# Substitutions in a minibinder against a DUF6950 domain-containing protein

Target, a DUF6950 domain-containing protein (possibly one domain of it): MADPDWSHHCGDLWRAHVLAATGRDICDIVGPSPRRARDWVAMMRRLGVRDMAGVIAAVHGLAIDTRRARRGDIVQIGWAIGVCRGELAEFYGGVMVPAKRTERAWQLQTLLHILPFRSNNSLPALH

Starting minibinder: PKTLLDRMRERAVDAAVRDGTPPHNAGMEALLDEVEEVPDVTGDELDDFHAQFMRRLREKLAQ

The predicted pose of the binder on its target:
Amino acid sequence: MADPDWSHHCGDLWRAHVLAATGRDICDIVGPSPRRARDWVAMMRRLGVRDMAGVIAAVHGLAIDTRRARRGDIVQIGWAIGVCRGELAEFYGGVMVPAKRTERAWQLQTLLHILPFRSNNSLPALH
Amino acid sequence: PKTLLDRMRERAVDAAVRDGTPPHNAGMEALLDEVEEVPDVTGDELDDFHAQFMRRLREKLAQ
């Protein structure tokens, strides 16, 4: 995982899965798929998040208990994003991990509204 | 001569090795920490920092 071209990362699985299952492109919510470290930083700053859980939550809302994840739901281990397939979860490259080993999950069908003018003015009292 | 970014990179590499942090996690954490510490860092500097961080980390882990 030394490739600065992020178009071949675990987000590729996530994007393709959501598009196929729902017809929605997560890049309409989180912005263009990052291709460099600078792009990833720009995405995190624009979303006001500092980790992958925050990025996924920007699309799917609040995480659910991983034990409640169903086939097709989005799951996470560290910075890796996967898809629940039942007792196993699929990660980028066809890697299968027991679903019970995942740290967080989100419902596939929860897709937050695109907020085209989401500003960094989320703190009304600026310091 | 070493820059602030070079010093930050080497310190973060050493910490990641010491703590056993998975490489991709360590790389993203270091990148975000760099942005906090150097608010005027350029995109080119970010890309270079990350690439050199990952190279250095893998070198140390291969030892």
């Amino acid at each position: 995982m030394a490739d600065p071209d992020w178009s071949h990362h675990c987000g590729d699985l996530w994007r393709a899965h959501v598009l196929a299952a729902t017809g929605r492109d997560i890049c309409d919510i989180v912005g263009p798929s990052p291709r460099r470290a600078r792009d990833w930083v720009a995405m995190m700053r624009r979303l006001g998040v500092r980790d992958m859980a925050g990025v996924i939550a920007a699309v799917h809302g609040l995480a659910i208990d991983t034990r409640r994840a169903r086939r097709g739901d989005i799951v996470q281990i560290g910075w890796a994003i996967g898809v629940c397939r039942g007792e196993l979860a699929e990660f980028y490259g066809g890697v299968m991990v027991p679903a019970k080993r995942t740290e967080r999950a989100w419902q596939l069908q929860t897709l937050l509204h695109i907020l085209p003018f989401r500003s960094n003015n989320s703190l009304p009292a600026l310091h | 001569p070493k820059t602030l970014l070079d010093r930050m990179r080497e310190r973060a590499v050493d910490a990641a090795v010491r703590d056993g942090t998975p490489p991709h996690n360590a790389g993203m954490e270091a990148l975000l920490d760099e942005v906090e510490e150097v608010p005027d860092v350029t995109g080119d500097e970010l890309d270079d920092f990350h690439a050199q961080f990952m190279r250095r980390l893998r070198e140390k882990l291969a030892q």

All structures and effects on binding described here were computed with a model, not measured.

## Helix 2 and the start of helix 3

The first design made the substitution L32→M in binder helix 2, and computed binding went up. Leucine had rested against target W79, while methionine kept that contact and also reached target M44. Its longer, more flexible side chain probably spanned the two nonpolar residues more easily. M32 was carried forward into the parent sequence, the best design so far and the basis for the next.

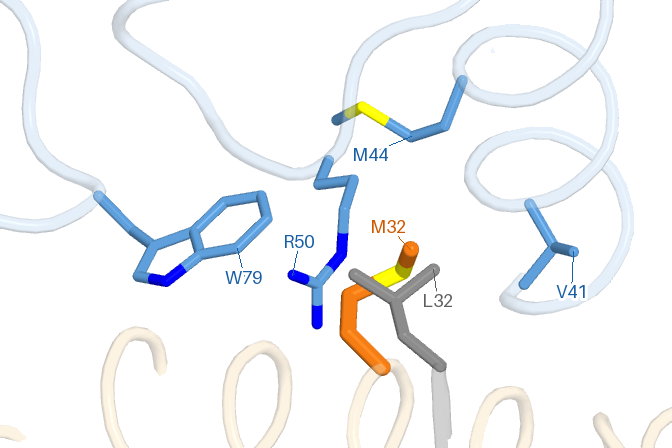
Binder L32→M beside target V41, M44, R50 and W79, with the old side chain in gray, the new one in orange and the target's residues in blue. In every panel, a dashed line is a polar contact in that particular model; the description keeps to bonds found in a majority of the models.

With D44→E in binder helix 3, predicted affinity stayed about the same. Aspartate had formed a salt bridge with target R38, which the longer glutamate only grazed. This suggested that the exact geometry of the pair mattered little, at least while a negative charge remained nearby. The parent sequence kept D44.

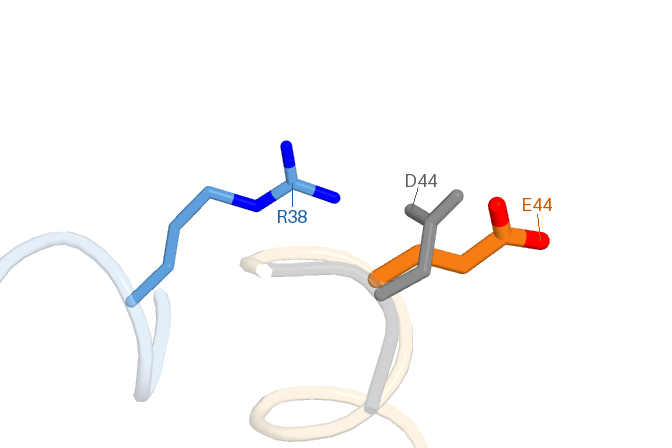
Binder D44→E next to target R38.

Back in helix 2, L31→I left computed binding essentially unchanged. Leucine had lain against target A37 and V41, whereas isoleucine, which branches closer to the backbone, met only A37. Other binder side chains may have covered target V41 well enough to absorb the loss. L31 was retained.

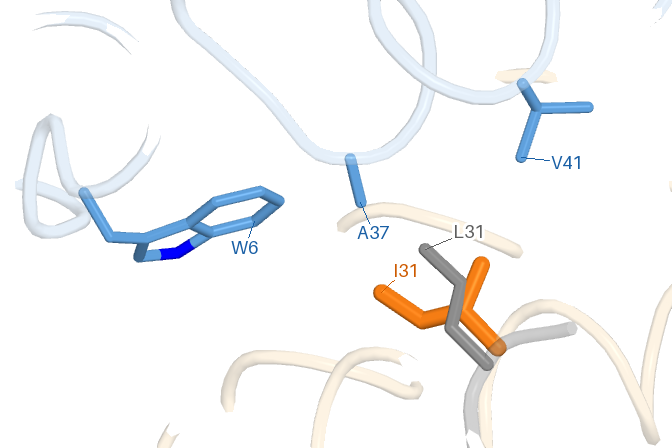
Binder L31→I with target W6, A37 and V41.

The design carrying V35→A, one turn further along helix 2, was predicted to bind better. Alanine sat against target V41 as valine had, and the position gained a backbone hydrogen bond with target R45. Binder M32 also came into contact with target V41. The smaller side chain plausibly let the helix settle closer, and alanine generally suits a helix better than valine does. A35 joined M32 in the parent sequence.

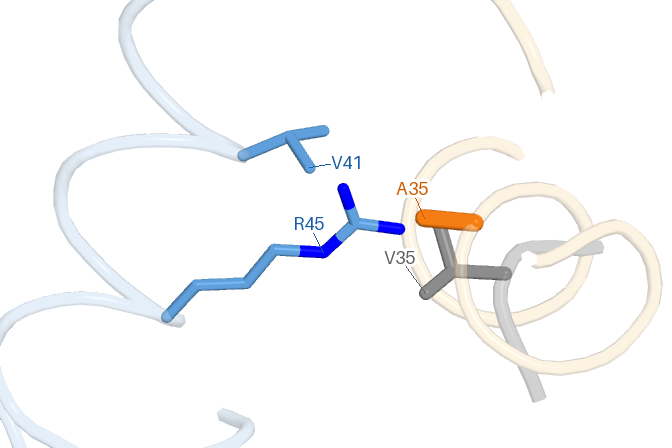
Binder V35→A near target V41 and R45.

Earlier in the same helix, N25→T caused a large decrease in predicted affinity. In the parent sequence, asparagine both leaned on target W79 and hydrogen-bonded to its backbone. The threonine design could not be placed reliably on the target, so its contacts were unknown. Threonine is shorter, branched and without an amide, and it may have been unable to reach that backbone in the same way. N25 stayed.

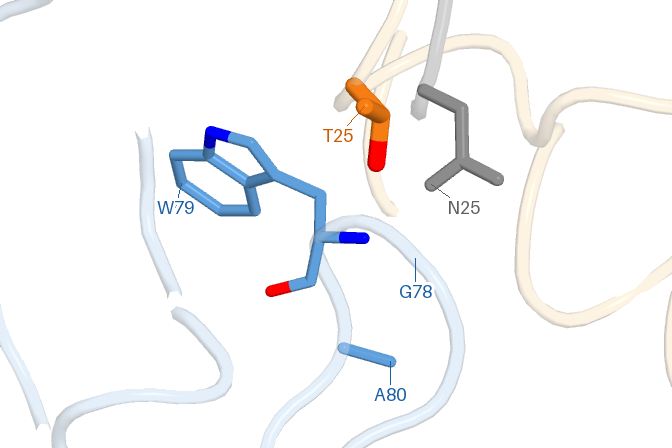
Binder N25→T alongside target G78, W79 and A80.

E36→V, also in helix 2, made no appreciable difference to computed binding. The salt bridge from glutamate to target R50 gave way to a nonpolar contact between valine and target V41, and the binder shifted on the target. Binder A35 lost both its contact with target V41 and its hydrogen bond with target R45, and binder L46 came away from target R38. The new arrangement apparently made up for these losses, though the contacts did not show how. The substitution was not kept.

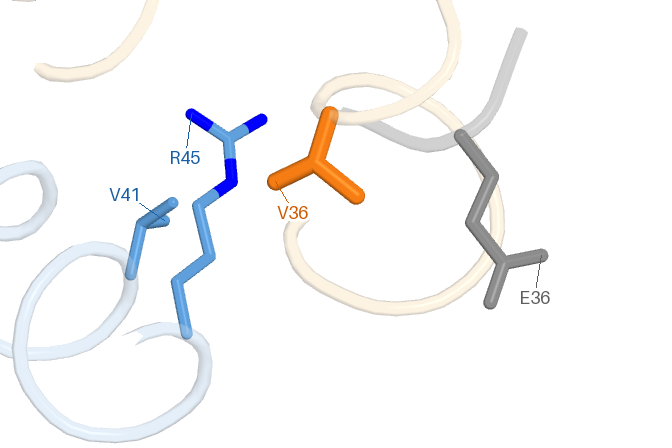
Binder E36→V near target V41 and R45, with the old binder superimposed on the new pose.

## Helix 3 and the target surface from R36 to V41

The next design, H50→F in binder helix 3, was predicted to bind about as well as the parent sequence. Histidine had touched target W6 and A37, and phenylalanine touched only A37. Either flat ring seemed able to cover the small alanine side chain, with the more hydrophobic ring perhaps offsetting the lost contact. The parent sequence was left as it was.

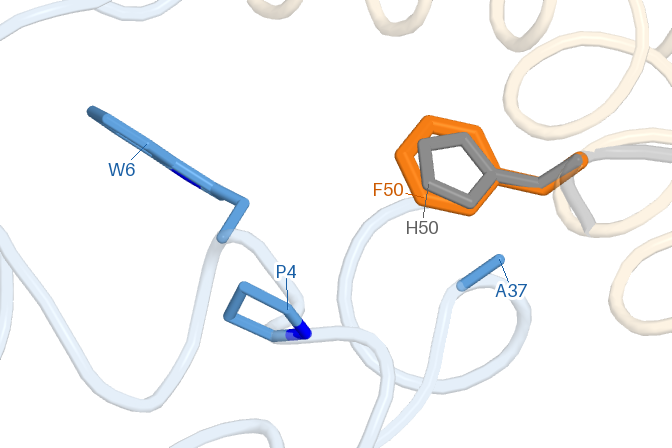
Binder H50→F with target P4, W6 and A37.

One turn earlier, D47→T sent computed binding far down. Aspartate had nestled against target R36 and R38, formed salt bridges with both, and accepted hydrogen bonds from the backbone of target A37 and R38. A carboxylate suits such a site, where a helix begins and exposes backbone NH groups between positive side chains. No dependable binding position emerged for the threonine design, probably because a neutral hydroxyl could not fill both roles. D47 was retained.

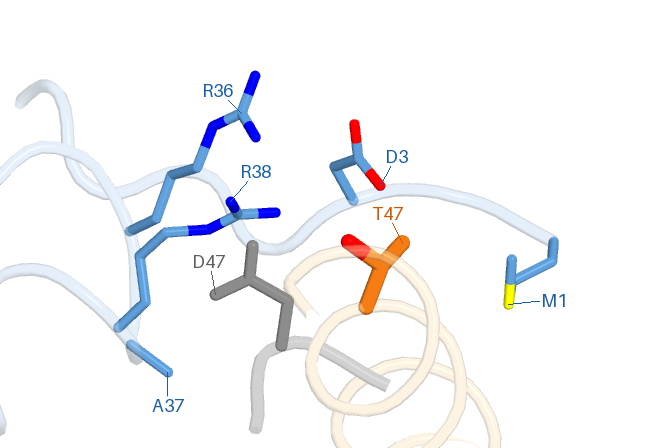
Binder D47→T, overlaid on the parent's pose, with target R36, A37 and R38.

Predicted affinity held steady with A51→V in helix 3. Neither alanine nor valine made a lasting contact with the target, so the extra nonpolar bulk seemed to have nothing to engage. The parent sequence kept A51.

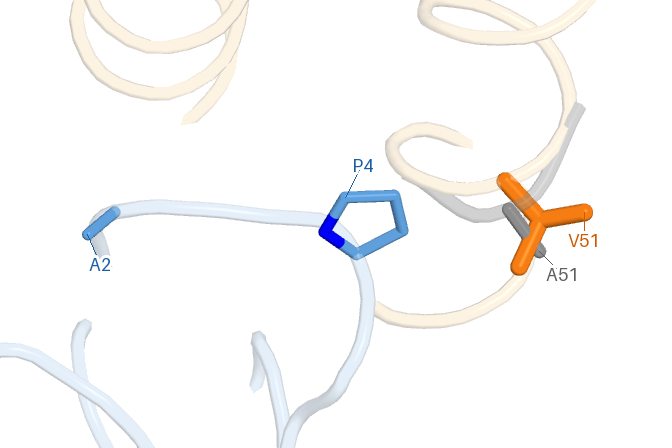
Binder A51→V shown with target A2 and P4.

The L46→G design was predicted to bind much worse. From binder helix 3, leucine had pressed against target R38 and V41, a good match for both the aliphatic stem of an arginine and a small hydrophobic side chain. With glycine, the binder's placement became uncertain. Lost packing and a more flexible helix were both plausible causes, and this design could not separate them. L46 stayed.

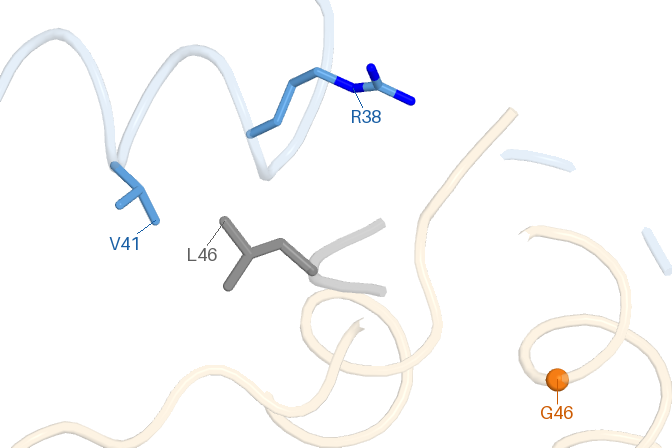
Binder L46→G, superimposed on the parent's pose, beside target R38 and V41.

At the neighbouring position, D47→S sharply decreased predicted affinity. The model settled on no clear complex to replace the one in which aspartate engaged target R36, A37 and R38. Serine is small, unbranched and often able to cap a helix, so the earlier threonine result was unlikely to reflect branching alone. Both substitutions removed the negative charge that had paired with the two arginines. Serine was not carried forward.

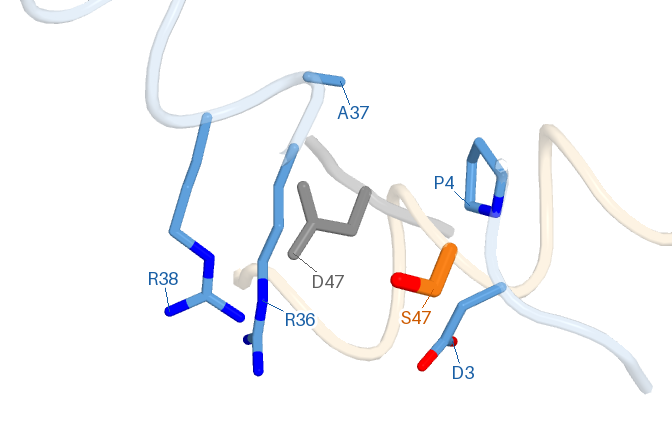
Binder D47→S, placed on the parent's pose, with target R36, A37 and R38.

## Both binder helices along the target helix from A37 to R45

When A35→G was made in helix 2, computed binding went down steeply. Alanine had supplied a contact with target V41 and a backbone hydrogen bond with target R45, while the glycine design gave no trustworthy pose. Since alanine outperformed both valine and glycine, the position seemed to call for a small side chain that still offered some packing and supported the helix. A35 remained in the parent sequence.

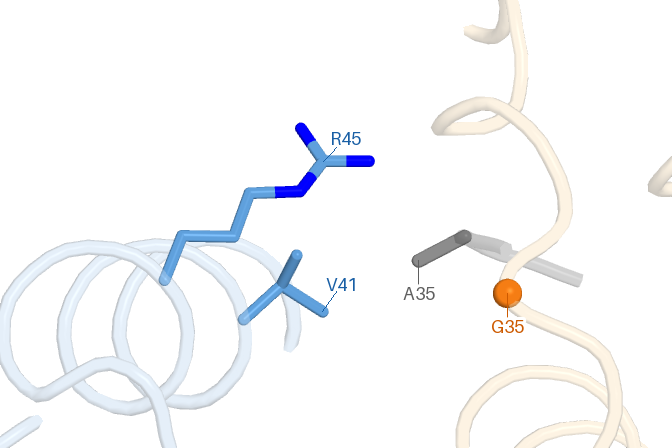
Binder A35→G, overlaid on the parent's pose, near target V41 and R45.

A design with D47→E in helix 3 was predicted to bind far worse. Glutamate preserved the charge that had paired with target R36 and R38, yet the binder could not be positioned with confidence. Its extra methylene probably carried the carboxylate out of line with the backbone of target A37 and R38. Together with threonine and serine, it suggested that this site needed both the charge and the short reach of aspartate, which was kept.

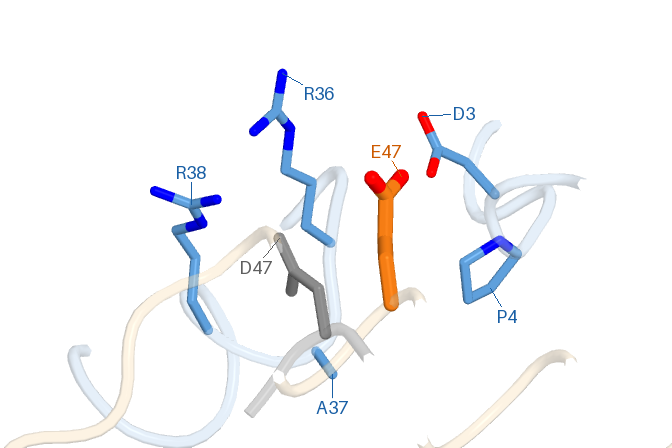
Binder D47→E, superimposed on the parent's pose, with target R36, A37 and R38.

After E36→W in helix 2, predicted affinity was much as before. Tryptophan gave up the salt bridge to target R50 and instead lay across target M44, R45 and R50, while binder M32 gained a contact with target W40. The added packing may have roughly repaid the lost charge pair. With glutamate, valine and tryptophan all faring alike, binder position 36 appeared tolerant, and E36 stayed.

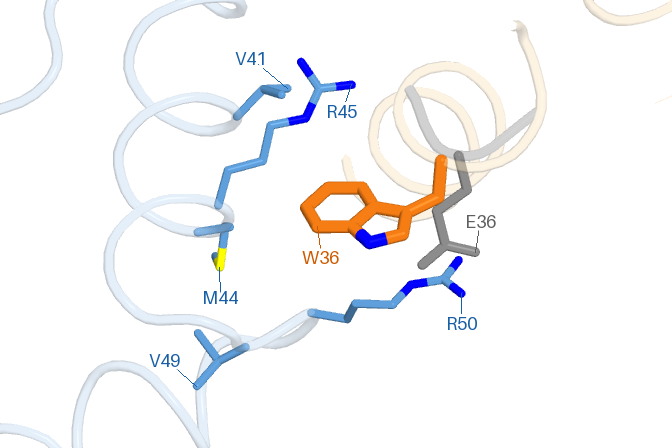
Binder E36→W among target V41, M44, R45, V49 and R50.

## Helix 2, helix 3 and the loop between them

One design combined N25→H and L31→F in helix 2 with D44→Q in helix 3, and its computed binding dropped a long way. In the parent sequence, these positions had provided the hydrogen bond to the backbone of target W79, packing against target A37 and V41, and a salt bridge to target R38, respectively. The new complex was too uncertain to interpret. The larger rings might have crowded the interface, and glutamine removed a charge, but no single substitution could be blamed. None was kept.

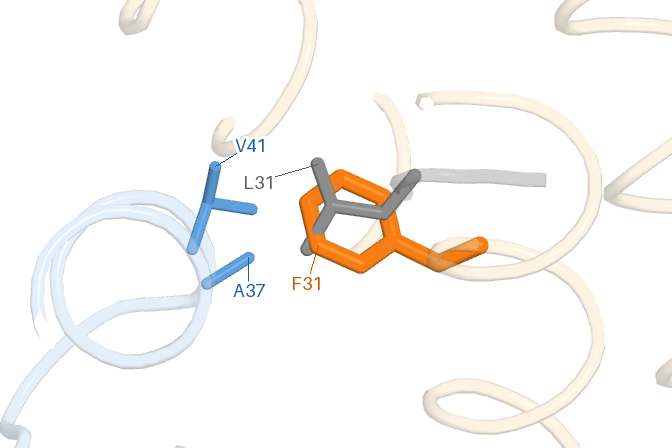
Binder L31→F beside target A37 and V41.

Combining M32→Y in helix 2 with D48→M and A51→L in helix 3 greatly decreased predicted affinity. Methionine had contacted target V41, M44 and W79, and tyrosine kept the latter two while exchanging V41 for target R50. Binder position 48 made no persistent contact with either side chain, and binder L51 newly reached target P4. These modest changes did not explain so large a decrease. A rigid tyrosine may have fitted less well than methionine, but its effect was not isolated, and all three substitutions were set aside.

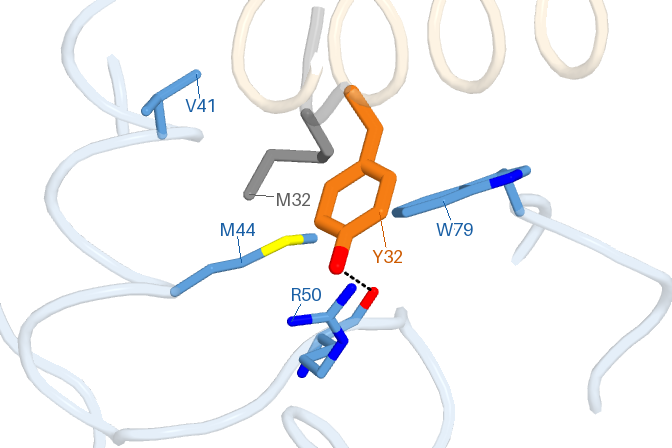
Binder M32→Y with target V41, M44, R50 and W79.

The design bearing L31→P, D33→E and A51→L was predicted to bind much worse than the parent sequence. Beforehand, binder L31 had covered target A37 and V41, binder D33 had just brushed target R50, and binder A51 had lacked a stable partner. Afterwards there was no reliable pose to inspect. Proline within helix 2 was the likeliest cause on chemical grounds, because it cannot donate a helical hydrogen bond, although the other two substitutions could have contributed. The parent sequence was unchanged.

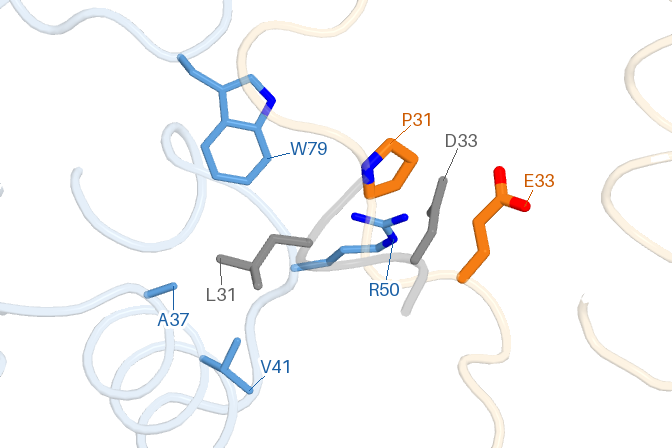
Binder L31→P and D33→E, overlaid on the parent's pose, with target A37, V41, R50 and W79.

With E34→A in helix 2, V41→A in the binder's loop and H50→F in helix 3, computed binding went up. Binder position 34 had no consistent target contact before or after, and shortening binder V41 removed only a glancing contact with target R45. Binder F50 rested on target S7 and A37, where histidine had met W6 and A37. Elsewhere, binder M32 gained a contact with target R50, and binder M28 lost one with target W6.

Because H50→F alone had made no real difference, the gain presumably depended on one or both alanines, with or without the phenylalanine. They might have steadied helix 2 or adjusted the loop, but the contacts did not settle the question. All three substitutions were carried forward.

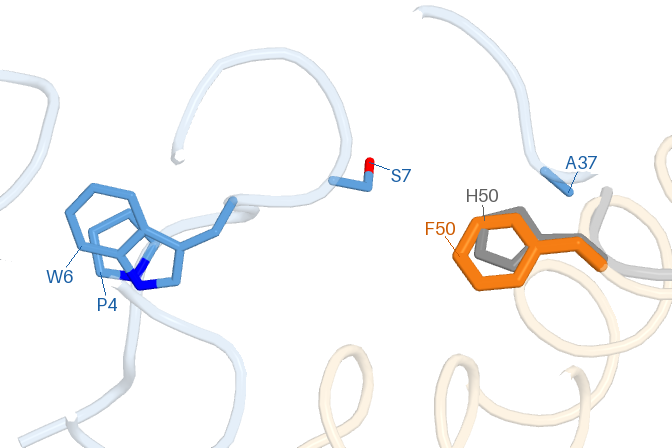
Binder H50→F beside target P4, W6, S7 and A37.

## The interface as a whole

The best design overall carried L32→M, E34→A, V35→A, V41→A and H50→F. It was predicted to bind far better than the starting minibinder, and its interface was modelled with confidence.

Its sequence: PKTLLDRMRERAVDAAVRDGTPPHNAGMEALMDAAEEVPDATGDELDDFFAQFMRRLREKLAQ

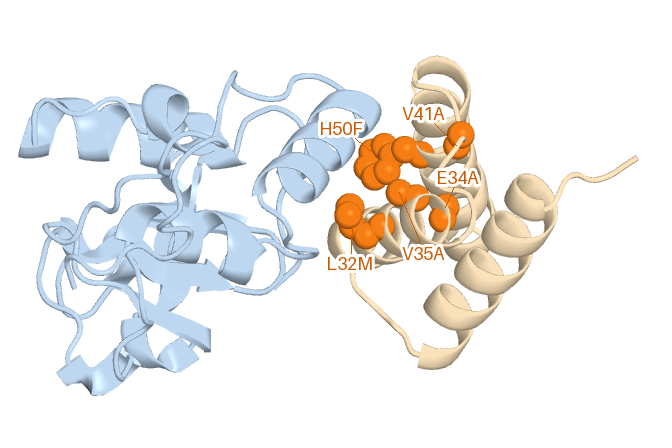
The whole final complex, with the target in pale blue, the binder in pale orange and the side chains that differ from the start as orange spheres.

The predictions most clearly favored aspartate at binder position 47, where it paired with target R36 and R38 and hydrogen-bonded to the start of the target helix. They also favored asparagine at binder position 25, against the backbone of target W79. Between these polar anchors, the preferred binder surface was nonpolar: a flexible methionine at 32 across target V41, M44 and W79, a small alanine at 35, and leucine at 46 against target R38 and V41. Binder M28 covered target W40 and W79 but was never varied.

There was more freedom around that core. Binder position 31 accepted leucine or isoleucine, 44 either acidic residue, 50 histidine or phenylalanine, and 51 alanine or valine. Binder E29, D33 and E36 all formed salt bridges with target R50 in the best design, although earlier designs had replaced E36 at no evident cost.

The predictions argued against changing the charge or length of binder D47, putting threonine at 25, or placing glycine at 35 or 46. Histidine at 25, phenylalanine or proline at 31, and tyrosine at 32 also warranted caution, though each was seen only alongside other substitutions. Overall, computed binding to this target was best with precisely sized polar anchors and closely fitting nonpolar side chains between them.